# Editing an antibody Fv against a DNA methylase N-4/N-6 domain-containing protein

The target was a DNA methylase N-4/N-6 domain-containing protein, possibly a single domain of it.

Target sequence: MNKAFEIEVIGMGNNITGYPGAFTPVVNKIILSVLNYESKVLHLFSGVSYIGDERVDIERPEATKREDIIKFIENDKRKWDFVILDPPYEIKQKSKLEEYGRASSVAADVILRRKLVDYFNKYTENILWLDMCAPMPKNFKRVKLWFLFPGGYHTIRVLSWLKRTSQEVFEFN

Starting Fv, numbered sequentially along each chain: VH: QVQLVQSGAEVKKPGSSVKVSCKASGGTFSSYSRSWVRQAPGQGLEWMGGIFPRNGTTNYAQKFQGRVTITADESTSTAYMELSSLRSEDTAVYYCARLAPSGIAIAFWGQGTLVTVSS VL: DIQMTQSPSSLSASVGDRVTITCRASQSVDLFLNWYQQKPGKAPKLLIYAAFLLASGVPSRFSGSGSGTDFTLTISSLQPEDFATYYCQQWDGYTATFGQGTKVEIK

A model of the two together, with the target as the first chain:
Amino acid sequence: MNKAFEIEVIGMGNNITGYPGAFTPVVNKIILSVLNYESKVLHLFSGVSYIGDERVDIERPEATKREDIIKFIENDKRKWDFVILDPPYEIKQKSKLEEYGRASSVAADVILRRKLVDYFNKYTENILWLDMCAPMPKNFKRVKLWFLFPGGYHTIRVLSWLKRTSQEVFEFN
Amino acid sequence: QVQLVQSGAEVKKPGSSVKVSCKASGGTFSSYSRSWVRQAPGQGLEWMGGIFPRNGTTNYAQKFQGRVTITADESTSTAYMELSSLRSEDTAVYYCARLAPSGIAIAFWGQGTLVTVSS
Amino acid sequence: DIQMTQSPSSLSASVGDRVTITCRASQSVDLFLNWYQQKPGKAPKLLIYAAFLLASGVPSRFSGSGSGTDFTLTISSLQPEDFATYYCQQWDGYTATFGQGTKVEIK
């Protein structure tokens, strides 16, 4: 079941929403083109996005659930065709001489990442993960990467399409 | 496969109310967003309102504010639309509908319910 | 509420013609504009979502384009079964608005 994955390099375009980190029209177009419109979609850290049957964000009214992500995944047992996530980044002022790029709070936080990957392994077939890195959770394979160039001096973003490589113990039908 | 089955046609007198039901089947997402759209004879589509899955939050088109009430019963997977103070111009086919997974398009439509308002 | 204006209100075209229908929003809606086909006596059917994406089972002669305020539905080669009324519709996260419709008559 291993296959080569595709890579695409594309301009990200401008954020038109006024909300920091919101999906640009280019990113929306990519995500919506990957989704089957009948698929069951969970969107974590959804922000101002309206994409997804269930949208979880800690503060935004656009979310269907305003809730901490860890609390949500501890209680959610539903199966998803896709999980989308665009985790927030930590912006730190450093008192030291140097700093280099960081992944999102999810990718950099071992405990949070482990809980999310365990959840993905139980409950989703596909992941669309937007980050500053290309995550590779266990039991998933890369289908495609998009390297997104926002222009100017802004950080490159990576959208990863990951698909499950193994089945759960039993499936009926 | 999501299926939306609406209650049957009704004939009503001016000044009365009508309550149309919409039962969802074929999925665990039957409690997610419902919209109600009507179409008077020979006229276009008119969005009336909807109910979001976040604890039954409703939004109504300004034209219907104060006359329409949308509710949902998640235990029976049924949404309801009640329109009060009926007039002859409320004669229309009333559709219930559900958003697609993107959350941005109405992809699943009921068969429609004809409501006729006449003396 | 956002107002959606379709043009034209009706048109007549022959089988094989290229047909173009436009929709203008009173303010930007990004890509969140949909197109529906409705035949007499039937519920509307989703044709195009997110301005440009074909719904399942929709023939490739249908295409959508645009972003922001100006959108276009194109039928590249009109077929007899395309005789219908077409609606654009936007969704702003809370409410929806339909255009007034465009009736396509085959002649």

All structures and binding effects described here come from computation rather than experiment.

## The CDR loops near target K29 and Y37

The first candidate, VH R98S/VL F52G, was a poorer predicted binder than the starting design. At VH 98, in CDR-H3, neither arginine nor serine kept up any contact with the target. VL F52, in CDR-L2, had rested against K29 on a target helix, and glycine lost that contact. An aromatic ring can cover the hydrocarbon stem of a lysine, so its removal may have been the cost, although R98 could also have been supporting its own loop. Both edits were dropped.

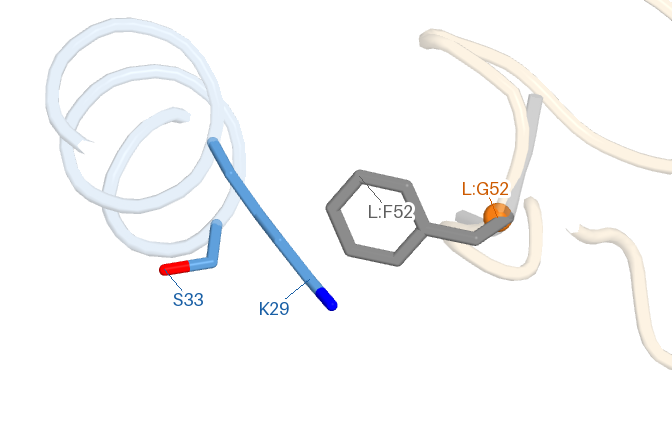
VL F52G near target K29 and S33, with the old side chain in gray, the new one in orange and the target's residues in blue. Here and below, any dashes link polar atoms that lie close in one sampled model; the description keeps to bonds found in a majority of the models.

With VH P101M/VL G93W, predicted binding was weaker than at the start. VH P101, in CDR-H3, had lain against target E38 and S39, whereas methionine reached L32, L35 and Y37. In CDR-L3, VL G93 had only grazed target Y50, and tryptophan settled against both Y50 and E62. VH F29 meanwhile lost touch with target W80. The new contacts look reasonable and do not explain the decline. Proline restricts a backbone and glycine permits unusual bends, so replacing them may have disturbed the loops.

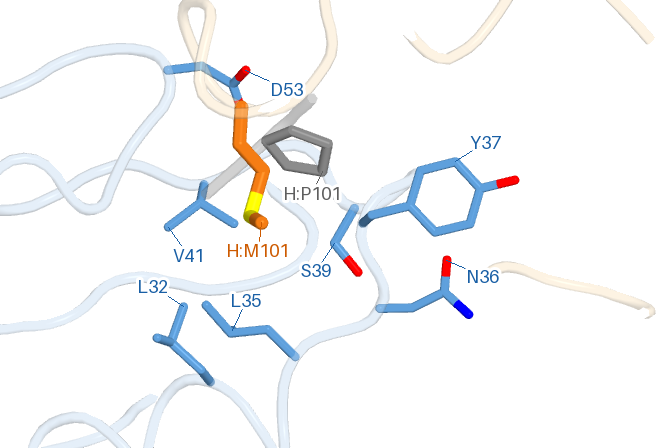
VH P101M with nearby target residues, including L32, L35, Y37 and S39.

## The VH loops facing target K40, D53 and T64

VH Y32R/VL A55I left predicted binding about the same. In CDR-H1, VH Y32 had scarcely reached target D53, and arginine formed a salt bridge with it. In CDR-L2, isoleucine at VL 55 leaned on target Y37 just as alanine had. Contacts between VH F29 and target K40 and between VL S56 and target Y37 disappeared, perhaps offsetting any gain. The starting design remained the running best.

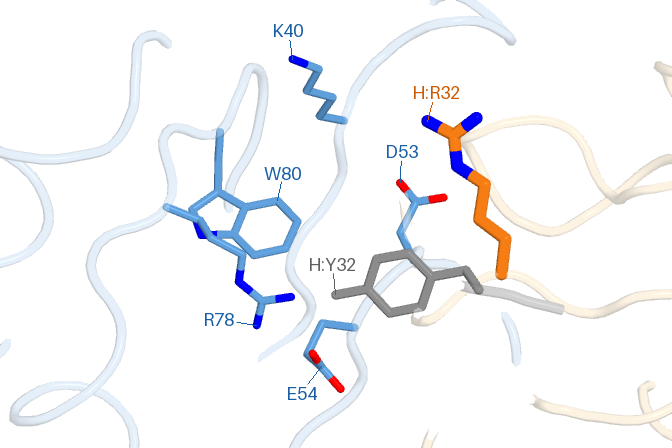
VH Y32R with target D53 and the nearby K40, E54, R78 and W80.

The single edit VH S31D also made little difference to predicted binding. This CDR-H1 serine had no stable partner, while aspartate formed salt bridges with target K40 and R78. The charges were well matched, but VH F29 came away from target K40 and W80. Surface salt bridges also have to repay the cost of shedding water, which may have limited their value. The edit was not kept at this point.

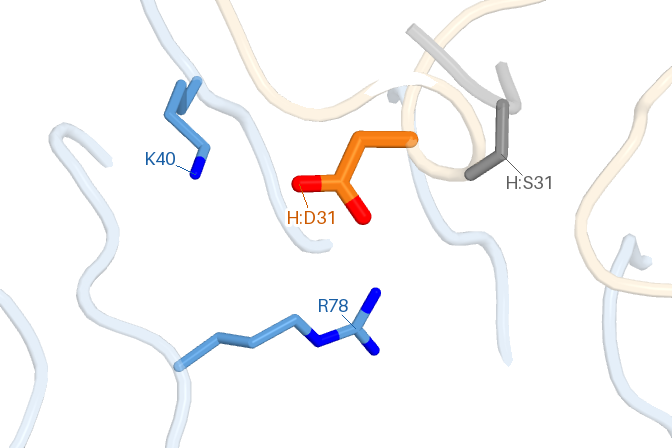
VH S31D beside target K40 and R78, with the old binder superimposed on the new pose.

Predicted binding was again essentially unchanged with VH S102M. The CDR-H3 serine had made a backbone-to-backbone hydrogen bond with target G52. Methionine preserved it, touched target L35 and added a hydrogen bond from its backbone to D53, while VH F29 lost target W80. A long side chain evidently fitted here without a net benefit, and serine stayed.

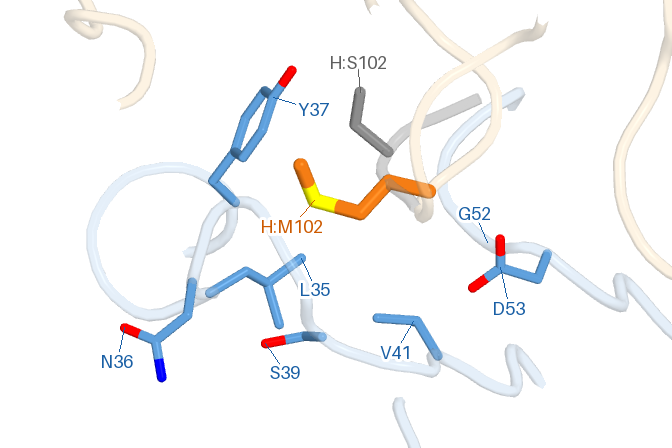
VH S102M among target residues including L35, G52 and D53.

VH F52Y gave a better predicted binder than the starting design. Phenylalanine at this CDR-H2 position had made no lasting contact. Tyrosine hydrogen-bonded to the backbone of target D53 and lay against T64. The two side chains differ only by a hydroxyl, which probably gave the ring a polar anchor on this part of the target. Elsewhere, VL L31 gained contact with target L32 and VL F32 with target N28, although VH F29 lost target W80. This candidate became the running best.

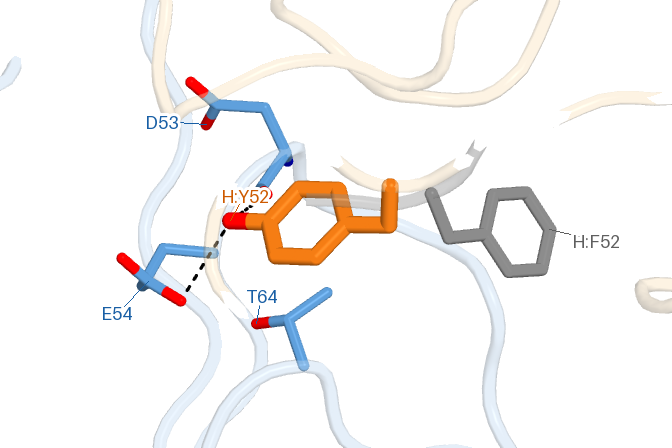
VH F52Y with target D53, E54 and T64.

Adding VH S31D/S102A made predicted binding stronger than that of the running best. VH D31 replaced an unengaged serine, pressing against target K40 and forming salt bridges with K40 and R78. In the running best, VH S102 had touched target Y37 and hydrogen-bonded to the backbones of Y37, S39 and G52. Alanine kept only the G52 bond among these and nestled against V41, a hydrophobic strand residue suited to a methyl group.

The surroundings shifted too. VH Y32 gained contact with target K40, VH Y52 with target E54, and VH P101 with target Y37 in place of E38. VH A100 left target Y37, and VH R54 lost a salt bridge to target E54. Since S31D had been neutral before VH Y52 was present, and S102A was never tried alone, the gain cannot be assigned to either edit. Both were carried forward in the new running best.

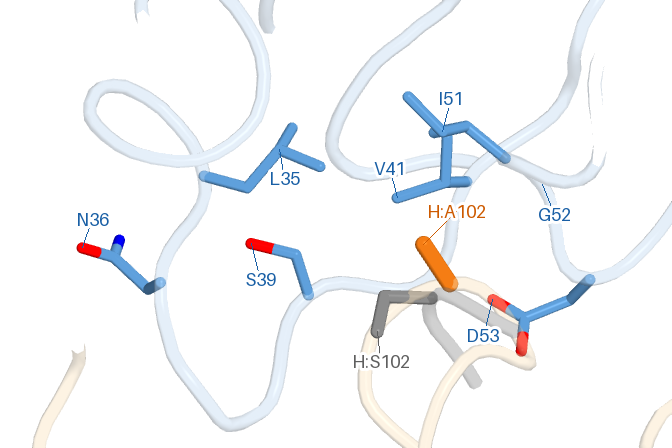
VH S102A with surrounding target residues, including S39, V41 and G52.

## CDR-H3 and VL around target L32, Y50 and Y37

VH I104K produced a far poorer predicted binder than the running best. Isoleucine at this CDR-H3 position had packed against L32 on the target helix. Lysine gave that up and formed a salt bridge with target D53, which also put its positive charge close to target R55. VH Y32 lost target D53, VH Y52 lost T64 and VH P101 lost Y37, and a few new contacts elsewhere did not compensate. The likely lesson is that a salt bridge could not make up for lost hydrophobic packing and a like charge nearby.

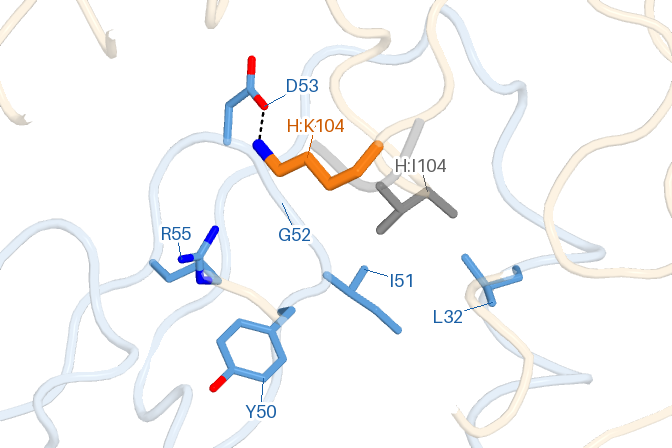
VH I104K with target residues including L32, D53 and R55.

For VH G103A/VL D92Y, predicted binding stayed about level with the running best. Alanine at VH 103 retained glycine's backbone hydrogen bond to target D53, so that CDR-H3 contact tolerated a methyl group. In CDR-L3, VL D92 had hydrogen-bonded through its backbone to target Y50, whereas tyrosine merely brushed target I16 and T17. VL Y94 picked up contact with target Y50, possibly balancing the loss. Neither edit was retained.

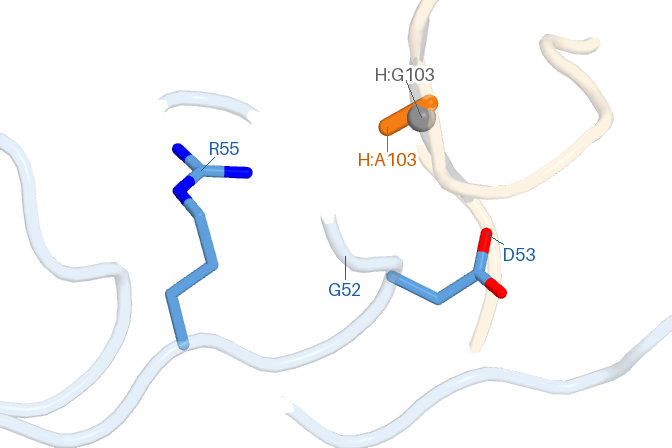
VH G103A beside target G52, D53 and R55.

VL A55K had no appreciable effect on predicted binding. Like alanine, lysine at this CDR-L2 position lay against target Y37. VH A107 and F108 also engaged that tyrosine and VL Y94 met target Y50, while VL S56 lost target Y37. Alanine, isoleucine and lysine had now all made the same contact, suggesting a permissive position. The running best kept its alanine.

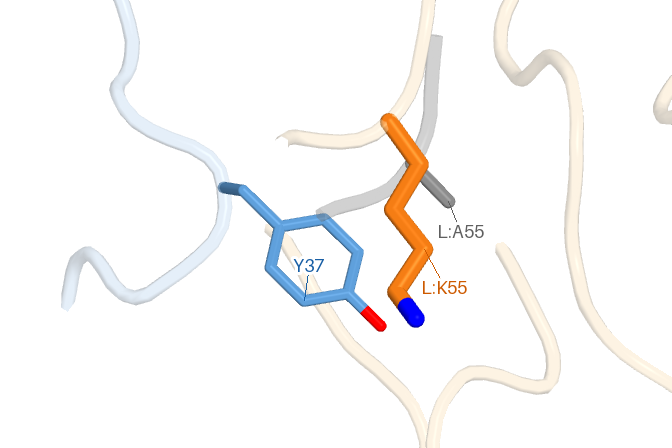
VL A55K next to target Y37.

Predicted binding was much weaker with VH I104K/A105V. Lysine at VH 104 again abandoned target L32 and sat near R55, this time without a salt bridge to D53. Neither alanine nor valine at VH 105 made steady contact. VH Y32 lost target K40 and D53, and VH P101 shifted from target Y37 to E38 and S39 as VH A100 took up Y37. Because I104K alone had caused a large drop, it was probably the main cause here, and valine did not rescue it.

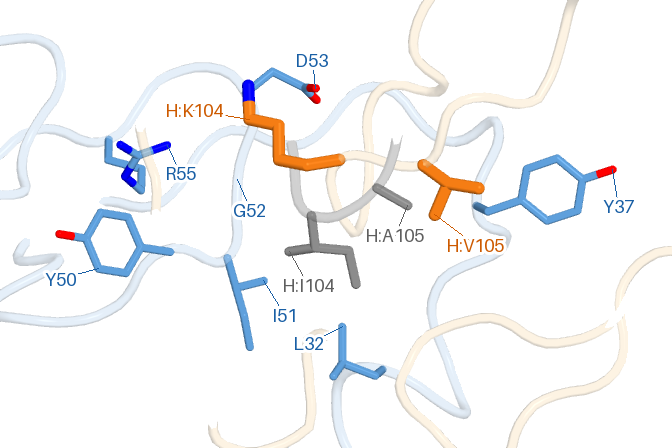
VH I104K/A105V with target residues including L32, D53 and R55.

The candidate VH A107S/VL L53F was a poorer predicted binder than the running best. Serine at VH 107, in CDR-H3, made fuller contact with target Y37 than alanine had. Phenylalanine at VL 53, in CDR-L2, covered target L32 and S33 as leucine had, and VL L31 gained target N28. These contacts offer no explanation for the decline. A rigid ring may have fitted the helix less well, or the serine hydroxyl may have been poorly accommodated, but the edits were not tested separately.

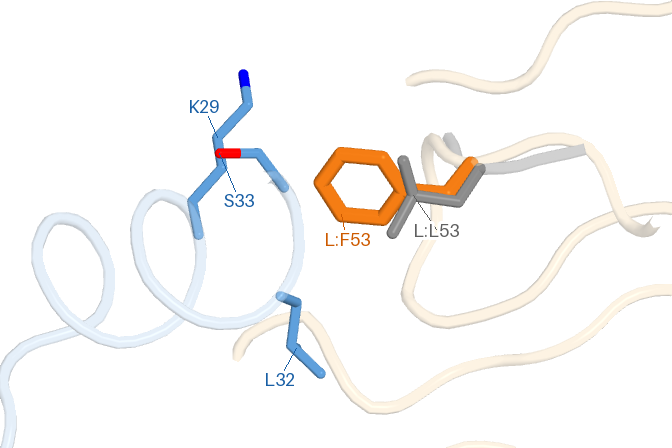
VL L53F against target K29, L32 and S33.

With VH F108Y, predicted binding hardly moved. Phenylalanine at the end of CDR-H3 had only skimmed target Y37, and tyrosine hydrogen-bonded to target E38. The same added hydroxyl had helped at VH 52, but here the bond may have been worth no more than those it replaced with water. The running best was unchanged.

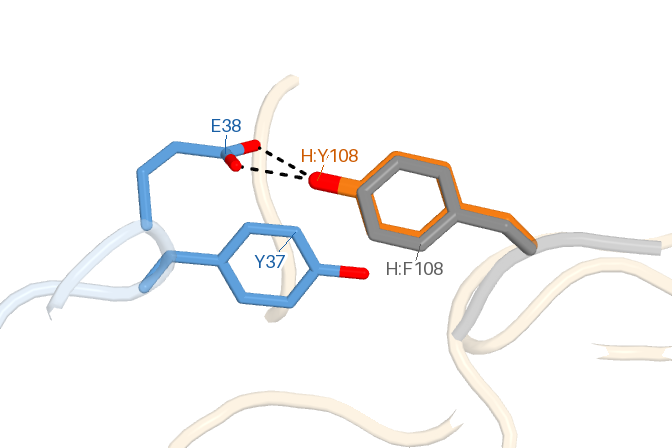
VH F108Y near target Y37 and E38.

## CDR-H2 and target E54

VH Y52F made predicted binding weaker than that of the running best. In this setting, VH Y52 hydrogen-bonded to target E54 and lay against both E54 and T64. Phenylalanine still touched E54 but lost the hydrogen bond and the T64 contact. Tyrosine had thus been preferred in two backgrounds, with a different hydrogen-bond partner in each, supporting the idea that its hydroxyl helped position the ring. VH Y52 stayed.

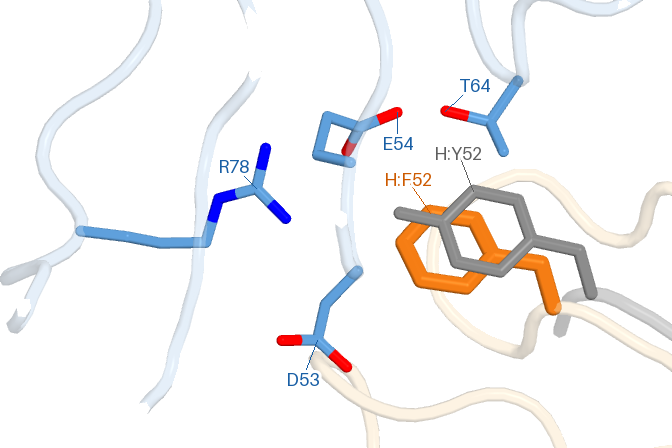
VH Y52F with target D53, E54, T64 and R78.

## The interface as a whole

The best design overall carried VH S31D/F52Y/S102A with an unchanged VL. It was a far better predicted binder than the starting Fv, and its interface was modelled with confidence.

Final Fv: VH: QVQLVQSGAEVKKPGSSVKVSCKASGGTFSDYSRSWVRQAPGQGLEWMGGIYPRNGTTNYAQKFQGRVTITADESTSTAYMELSSLRSEDTAVYYCARLAPAGIAIAFWGQGTLVTVSS VL: DIQMTQSPSSLSASVGDRVTITCRASQSVDLFLNWYQQKPGKAPKLLIYAAFLLASGVPSRFSGSGSGTDFTLTISSLQPEDFATYYCQQWDGYTATFGQGTKVEIK

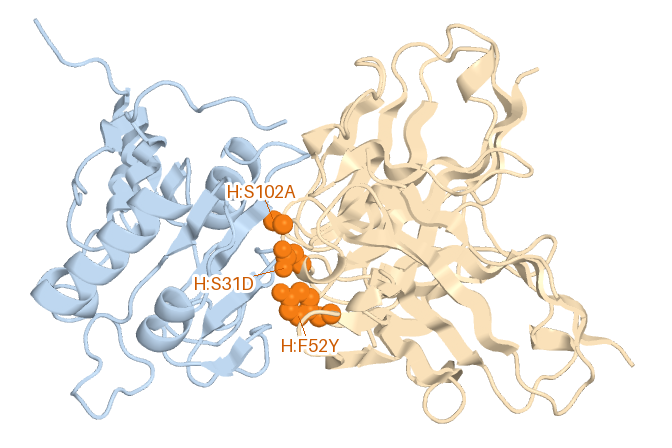
The whole final complex, with the target in pale blue, the binder in pale orange and the side chains that differ from the start as orange spheres.

The predictions favored tyrosine at VH 52, with its hydroxyl and ring engaging target E54 and T64, and hydrophobic isoleucine at VH 104 against target L32. They also favored, as a pair, an acidic VH 31 facing target K40 and R78 and a small, nonpolar VH 102 beside target V41. The backbone of VH 102 and 103 hydrogen-bonded to target G52 and D53.

The rest of the modelled interface was largely packing. VL L31, A50, F52 and L53 covered the target helix at K29, L32 and S33, while VL F32 met target N28, Y50 and I51. VH P101 and VL L46, Y49, A55 and S56 surrounded target Y37. Candidates that replaced VL F52, VL L53 or VH P101 fared worse, although each carried a second edit, so keeping these residues is the cautious reading.

Above all, the predictions argued against placing lysine at VH 104, near target R55, and against removing the hydroxyl at VH 52. Extra bulk at VL 55 or VH 102 brought no predicted gain, and a new salt bridge or hydrogen bond was not by itself a sign of stronger predicted binding.